# Exploring a minibinder's interface with an FtsZ domain

The target is an FtsZ C-terminal domain-containing protein from Bacteroidales, named for the bacterial cell division protein FtsZ.

Target sequence: MNNGITIWNGYPVHGDIKELDRIIESEDLIKLDKDDVVSVLSTEGESYVTSGVNADLVEAFNEAVNALPCKVDKVDELLIDFCFGNRQPKMSEFSSIKGPLSEANPDINIMWGISSDESLGDSYKVVLVASVKA

Starting 66-residue minibinder: SIEEEIKEKVKEFFKKNPSLEEVKKLLKELLIKYPKYWFIILFYFKKFSKGKFFKDLLLFDYPPDN

Predicted starting complex, target first:
Amino acid sequence: MNNGITIWNGYPVHGDIKELDRIIESEDLIKLDKDDVVSVLSTEGESYVTSGVNADLVEAFNEAVNALPCKVDKVDELLIDFCFGNRQPKMSEFSSIKGPLSEANPDINIMWGISSDESLGDSYKVVLVASVKA
Amino acid sequence: SIEEEIKEKVKEFFKKNPSLEEVKKLLKELLIKYPKYWFIILFYFKKFSKGKFFKDLLLFDYPPDN
């Protein structure tokens, strides 16, 4: 079954809108708030929420990107929530995100934050909120 | 405290409307000097830049873990 469009705070979004609530309500090391989410959802185009979970941060990011209906080079606005469990990443792990991001549109607007969720254990979760022009 | 020292240094730095190159230089300097505080450093860079360089902070060439 395909998920249809759901409505979050008056904005149509493809994907699990509970992730948007989680981003805003989570314990944040680097905060993302409602205005950040709204700025993505309010842009012209189609909005998507995806996620990935993996022991490897880059693989969690790639899982979330691969769940988008398009290549990341088609994304105009991107919000990234890096969610950590019991294992805080090293600087080298965080730095590795630029590899997959190198394929993005050079004019992409990116917002990002860092949150924590003890239920993840030794895994990382990455949530993407993306705006794509049709 | 070290956190307060970092906070004030970053706050005063961004009052000077620095260039991206100057931002990268200070970020590298602070990460080398205070590697255990890298989250706090990023927090204050985001806060006092008012998000201006936030994409660049994600793409930054972070120093090795040591």

The site spans the target's helical residues Met91, Phe94, Lys98 and Leu101, strand residues including Phe82 and Trp112, and nearby loops. The binder meets it mainly through helices 3 and 4 and a C-terminal loop. All structures and binding effects here are computed, not measured.

## 1. p.Asp61Glu

With p.Asp61Glu, predicted binding holds steady versus the starting design. Asp61, in the binder's terminal loop, forms a salt bridge with target Lys98, which the longer glutamate only grazes. The bridge seems to contribute little, and aspartate stays.

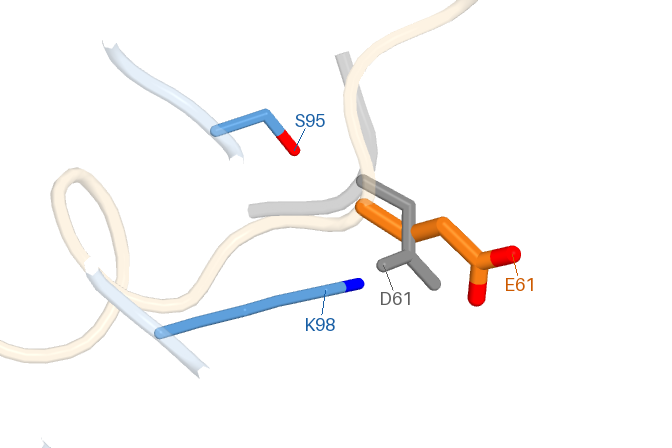
p.Asp61Glu, with the old side chain gray, the new one orange, and target Ser95 and Lys98 blue. Each close-up shows one of several predicted models, with close polar atoms joined by dashes; a bond that most other predictions lack is treated as absent in the text.

## 2. p.Phe39Ile

When p.Phe39Ile is introduced into binder helix 3, predicted binding improves greatly. Phenylalanine lies against target Phe84, Gln88, Pro89 and Ile114. Isoleucine keeps Gln88 and Ile114 but trades the others for target Leu29 and Ile30. The smaller, branched side chain may fit better beside these aliphatic loop residues. This candidate becomes the best design so far.

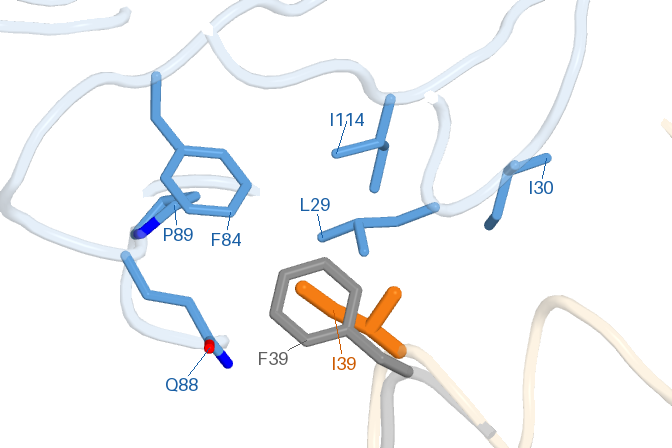
p.Phe39Ile among target Leu29, Ile30, Phe84, Gln88, Pro89 and Ile114.

## 3. p.Pro63Tyr

I'd call p.Pro63Tyr a heavy loser for predicted binding. The binder's loop proline rests on target Met91, and tyrosine adds Ser95. Elsewhere, however, binder Ile39 loses target Gln88 and Ile114, and binder Leu42 loses target Phe94. Proline's rigidity may help keep the wider interface seated.

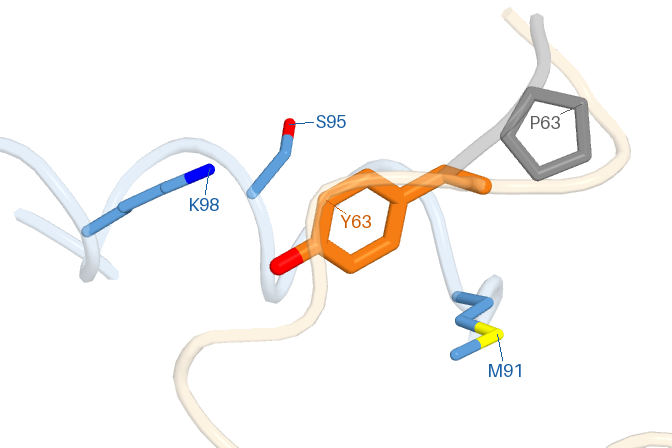
p.Pro63Tyr beside target Met91, Ser95 and Lys98.

## 4. p.Phe54Asp

Here p.Phe54Asp is examined, and predicted binding is enhanced. In binder helix 4, phenylalanine touches target Met111 and Trp112. Aspartate gives up Met111 but retains the packing and backbone hydrogen bond with Trp112. Meanwhile, binder Lys46 settles against Trp112 and loses its hydrogen bond to target Lys31's backbone. The new negative charge might help position that lysine. This substitution is carried forward alongside p.Phe39Ile.

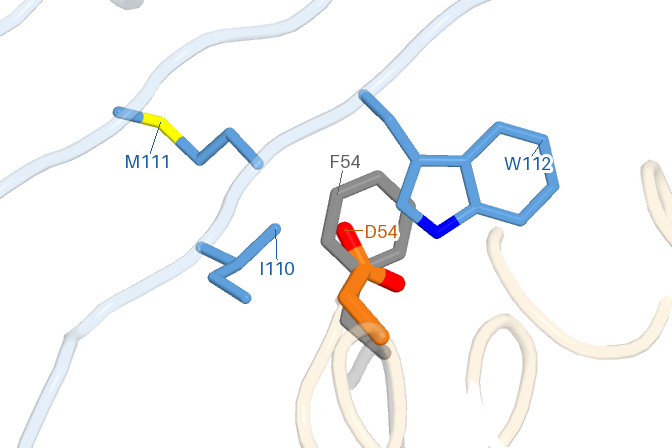
p.Phe54Asp beside target Ile110, Met111 and Trp112.

## 5. p.Phe43Leu

For p.Phe43Leu, the model expects binding to hold. Either side chain reaches from binder helix 3 to target Ile30, suggesting that this hydrophobic contact needs no aromatic ring. Phenylalanine is retained.

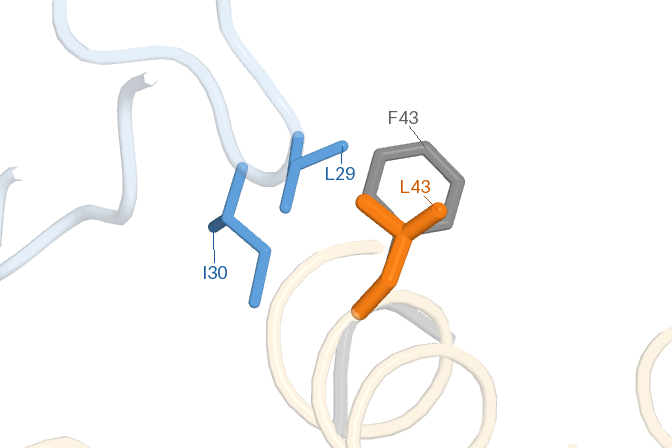
p.Phe43Leu near target Leu29 and Ile30.

## 6. p.Leu58Tyr

With p.Leu58Tyr, predicted binding deteriorates sharply versus the best design so far. Leu58, on binder helix 4, nestles among target Phe82, Phe94, Leu101 and Trp112. Tyrosine keeps these partners, adds target Lys98 and hydrogen-bonds to target Ile97's backbone. But binder Leu57 loses target Trp112, and binder Leu59 loses target Leu101. The bulky ring probably fits at its neighbors' expense.

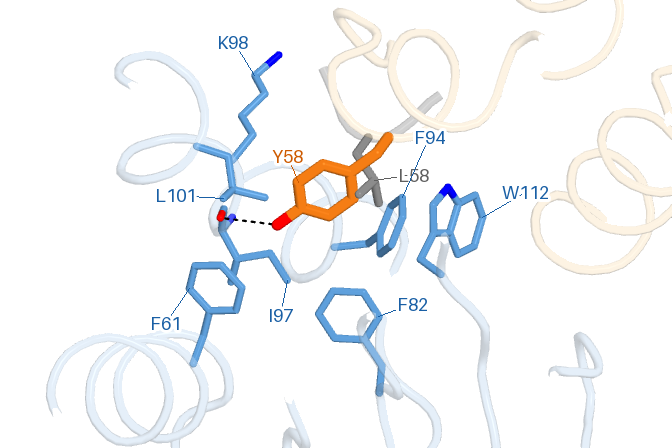
p.Leu58Tyr among target Phe82, Phe94, Ile97, Lys98, Leu101 and Trp112.

## 7. p.Tyr62Ser

When p.Tyr62Ser enters the binder's terminal loop, predicted binding declines. Tyrosine covers target Met91, Phe94 and Ser95. Serine keeps Met91 and hydrogen-bonds to Ser95 but loses Phe94, while binder Asp65 loses its hydrogen bonds to the backbone of target Met91 and Ser92. New polar contacts apparently cannot make up the difference.

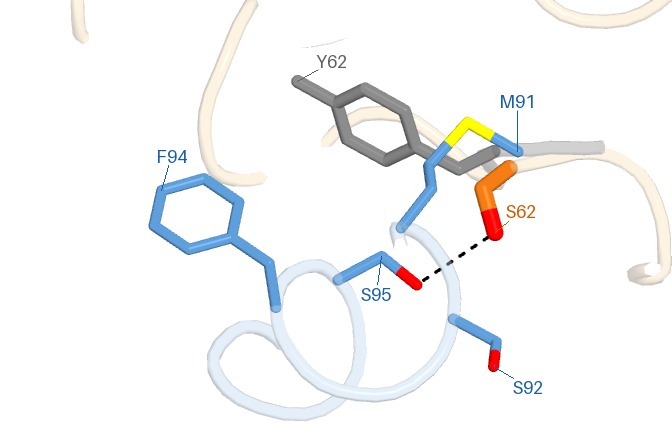
p.Tyr62Ser beside target Met91, Ser92, Phe94 and Ser95.

## 8. p.Asp61Ser

I'd call p.Asp61Ser neutral for predicted binding. The binder's salt bridge to target Lys98 becomes a hydrogen bond, so a negative charge appears optional here. The best design so far is unchanged.

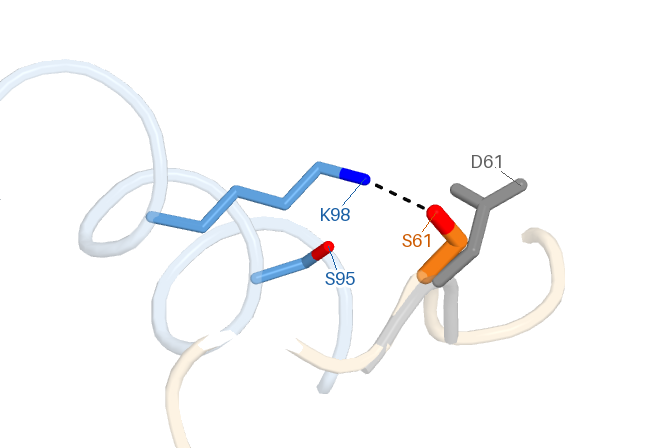
p.Asp61Ser near target Ser95 and Lys98.

## 9. p.Leu58Phe

Here the candidate carries p.Leu58Phe, and predicted binding is greatly diminished. The ring reaches additional target residues, including Phe61, Ile80 and Ile110, but loses Phe94. Binder Asp54 also stops packing against target Trp112, and binder Leu59 against target Leu101. As with tyrosine, extra bulk seems to disturb the surrounding fit.

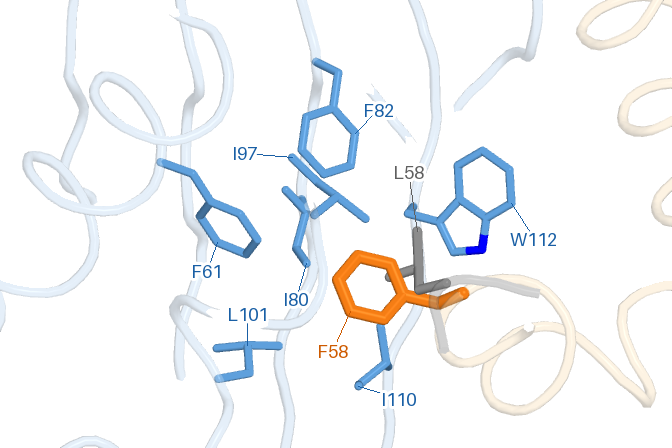
p.Leu58Phe among target Phe61, Ile80, Phe82, Ile97, Leu101, Ile110 and Trp112.

## 10. p.Tyr62Glu

For p.Tyr62Glu, the model expects binding to fall steeply. Glutamate hydrogen-bonds to target Ser95 but abandons both Met91 and Phe94, and binder Asp65 again loses its bonds to the target backbone. Placing a charge beside this hydrophobic patch, while leaving it uncovered, may explain why glutamate fares worse than serine.

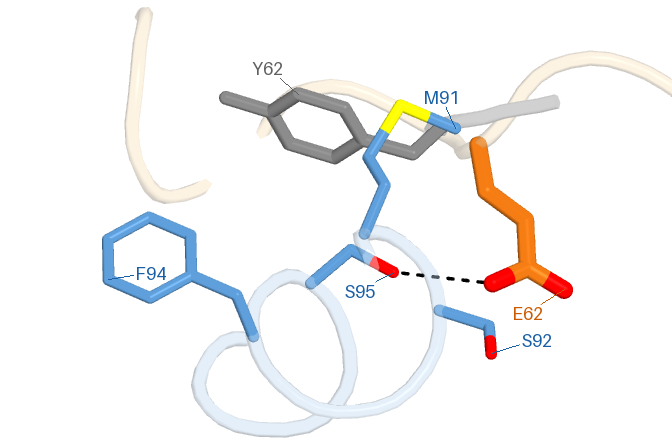
p.Tyr62Glu beside target Met91, Ser92, Phe94 and Ser95.

## 11. p.Leu58Asp

With p.Leu58Asp, predicted binding deteriorates severely. No reliable bound arrangement emerges, so the new contacts are unknown. The binder's leucine occupies a hydrophobic pocket, where burying a carboxylate would probably be costly.

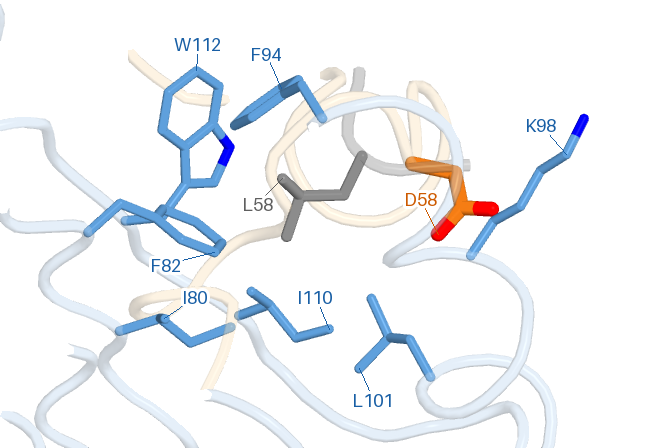
p.Leu58Asp overlaid on the earlier design's pose, with target Phe82, Phe94, Leu101 and Trp112.

## 12. p.Leu59Ile

When p.Leu59Ile is introduced into binder helix 4, predicted binding holds steady. Leucine touches target Lys98 and Leu101. Isoleucine keeps only Lys98, while binder Lys55 picks up target Ile108. Shape seems less critical here than at binder position 58. Leucine stays.

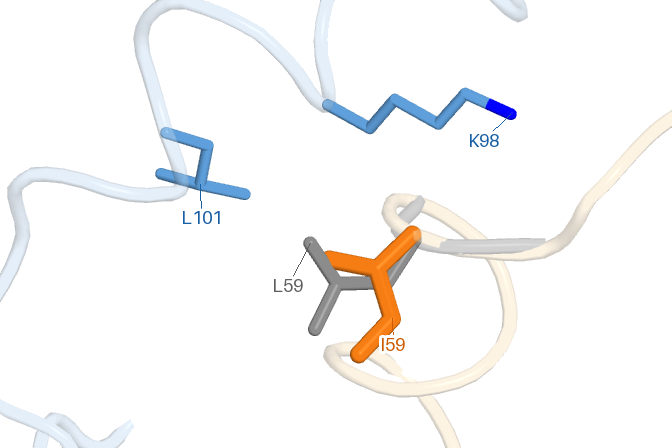
p.Leu59Ile near target Lys98 and Leu101.

## 13. p.Tyr62Leu

I'd call p.Tyr62Leu a loser for predicted binding. Leucine preserves contact with target Met91 and Ser95 but misses Phe94, and binder Pro63 slips off Met91. Serine and glutamate also miss Phe94, suggesting that tyrosine's reach to that ring matters beyond hydrophobicity alone.

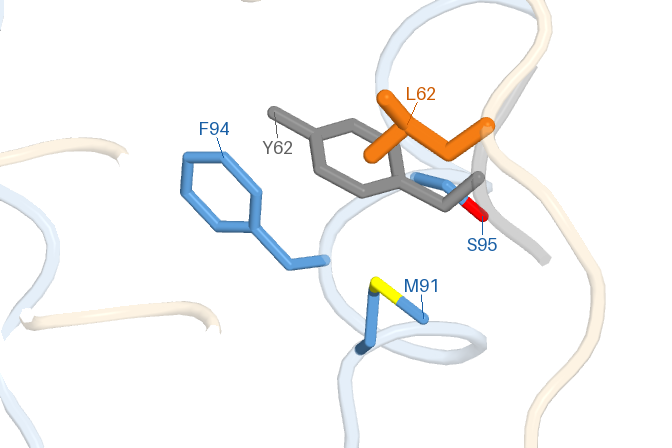
p.Tyr62Leu beside target Met91, Phe94 and Ser95.

## 14. p.Leu59Phe

Here p.Leu59Phe is examined, and predicted binding is essentially unaffected. Phenylalanine retains target Lys98 and Leu101 and adds Ser102. There seems to be room for a ring along this target helix but little reward, so the substitution is not kept.

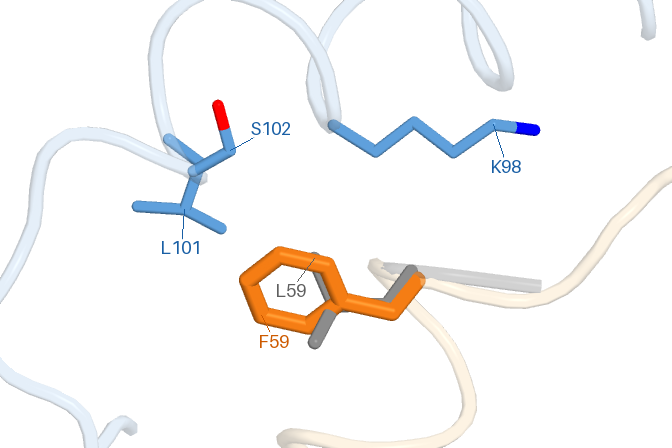
p.Leu59Phe near target Lys98, Leu101 and Ser102.

## 15. p.Lys55Met

For p.Lys55Met, the model expects binding to fall dramatically. Lys55, on binder helix 4, hydrogen-bonds to target Pro106's backbone and leans on target Ile110. The candidate cannot be placed with confidence, but methionine lacks the amino group that makes this bond, a plausible reason for the drop.

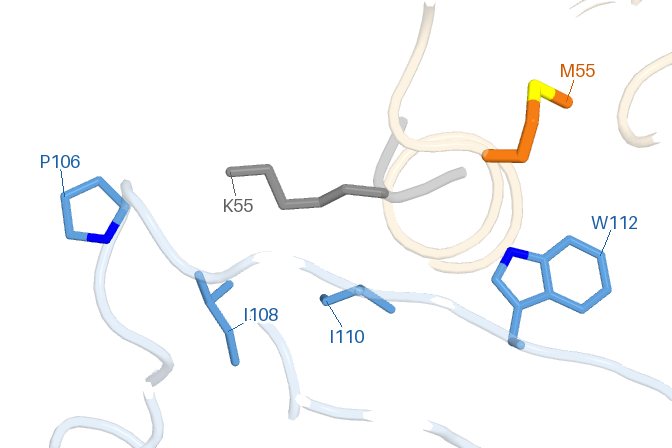
p.Lys55Met overlaid on the earlier design's pose, with target Pro106, Ile108, Ile110 and Trp112.

## 16. p.Leu58Pro

With p.Leu58Pro, predicted binding is far poorer than for the best design so far. There is no trustworthy complex to inspect. Proline would likely both distort binder helix 4 and underfill leucine's pocket.

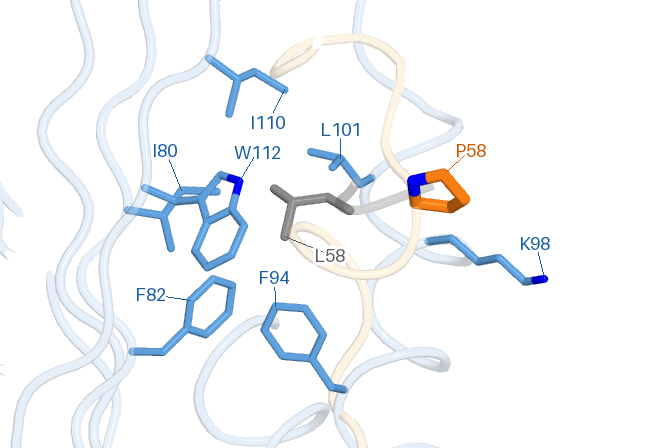
p.Leu58Pro overlaid on the earlier design's pose, with target Phe82, Phe94, Leu101 and Trp112.

## 17. p.Asp61Glu

When p.Asp61Glu is introduced again, now alongside binder Ile39 and Asp54, predicted binding holds steady. This time glutamate preserves the salt bridge to target Lys98. Similar outcomes with and without the bridge suggest that it matters little. Aspartate stays.

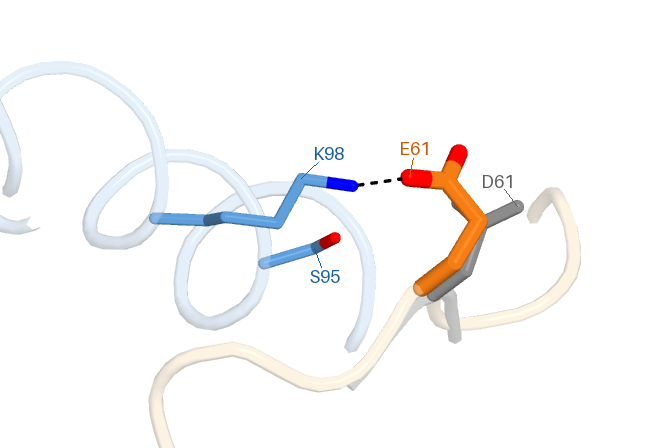
p.Asp61Glu near target Ser95 and Lys98.

## What this target wants from a binder

The best design overall is candidate 4, which combines p.Phe39Ile and p.Phe54Asp and is predicted to bind far better than the start.

Final sequence: SIEEEIKEKVKEFFKKNPSLEEVKKLLKELLIKYPKYWIIILFYFKKFSKGKFDKDLLLFDYPPDN

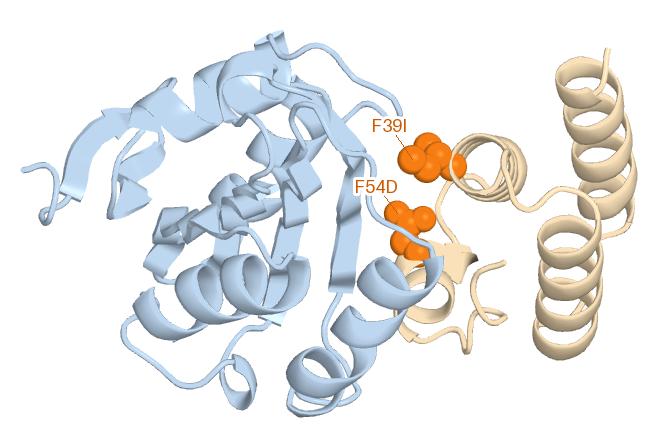
The final complex, with the target pale blue, the binder pale orange, and the side chains from p.Phe39Ile and p.Phe54Asp as orange spheres.

The predictions favor a binder anchored by Leu58, a medium-sized aliphatic side chain in the pocket lined by target Phe82, Phe94, Leu101 and Trp112. Around it, they favor binder Lys55 donating a hydrogen bond to the target backbone, aromatic Tyr62 covering target Met91 and Phe94, and rigid Pro63 in the terminal loop. Branched isoleucine at binder position 39 and small, acidic aspartate at 54 both outperform phenylalanine.

Binder positions 43 and 59 accept the other hydrophobic residues tried, and 61 accepts glutamate or serine. Binder Leu31, Trp38, Leu42, Lys46, Leu57 and Asp65 also contact the target, but their preferences are untested.

The predictions argue against aromatic rings, aspartate or proline at binder position 58, and against giving up Lys55's amino group, Tyr62's ring or Pro63's rigidity. They favor side chains that fit while preserving their neighbors' packing.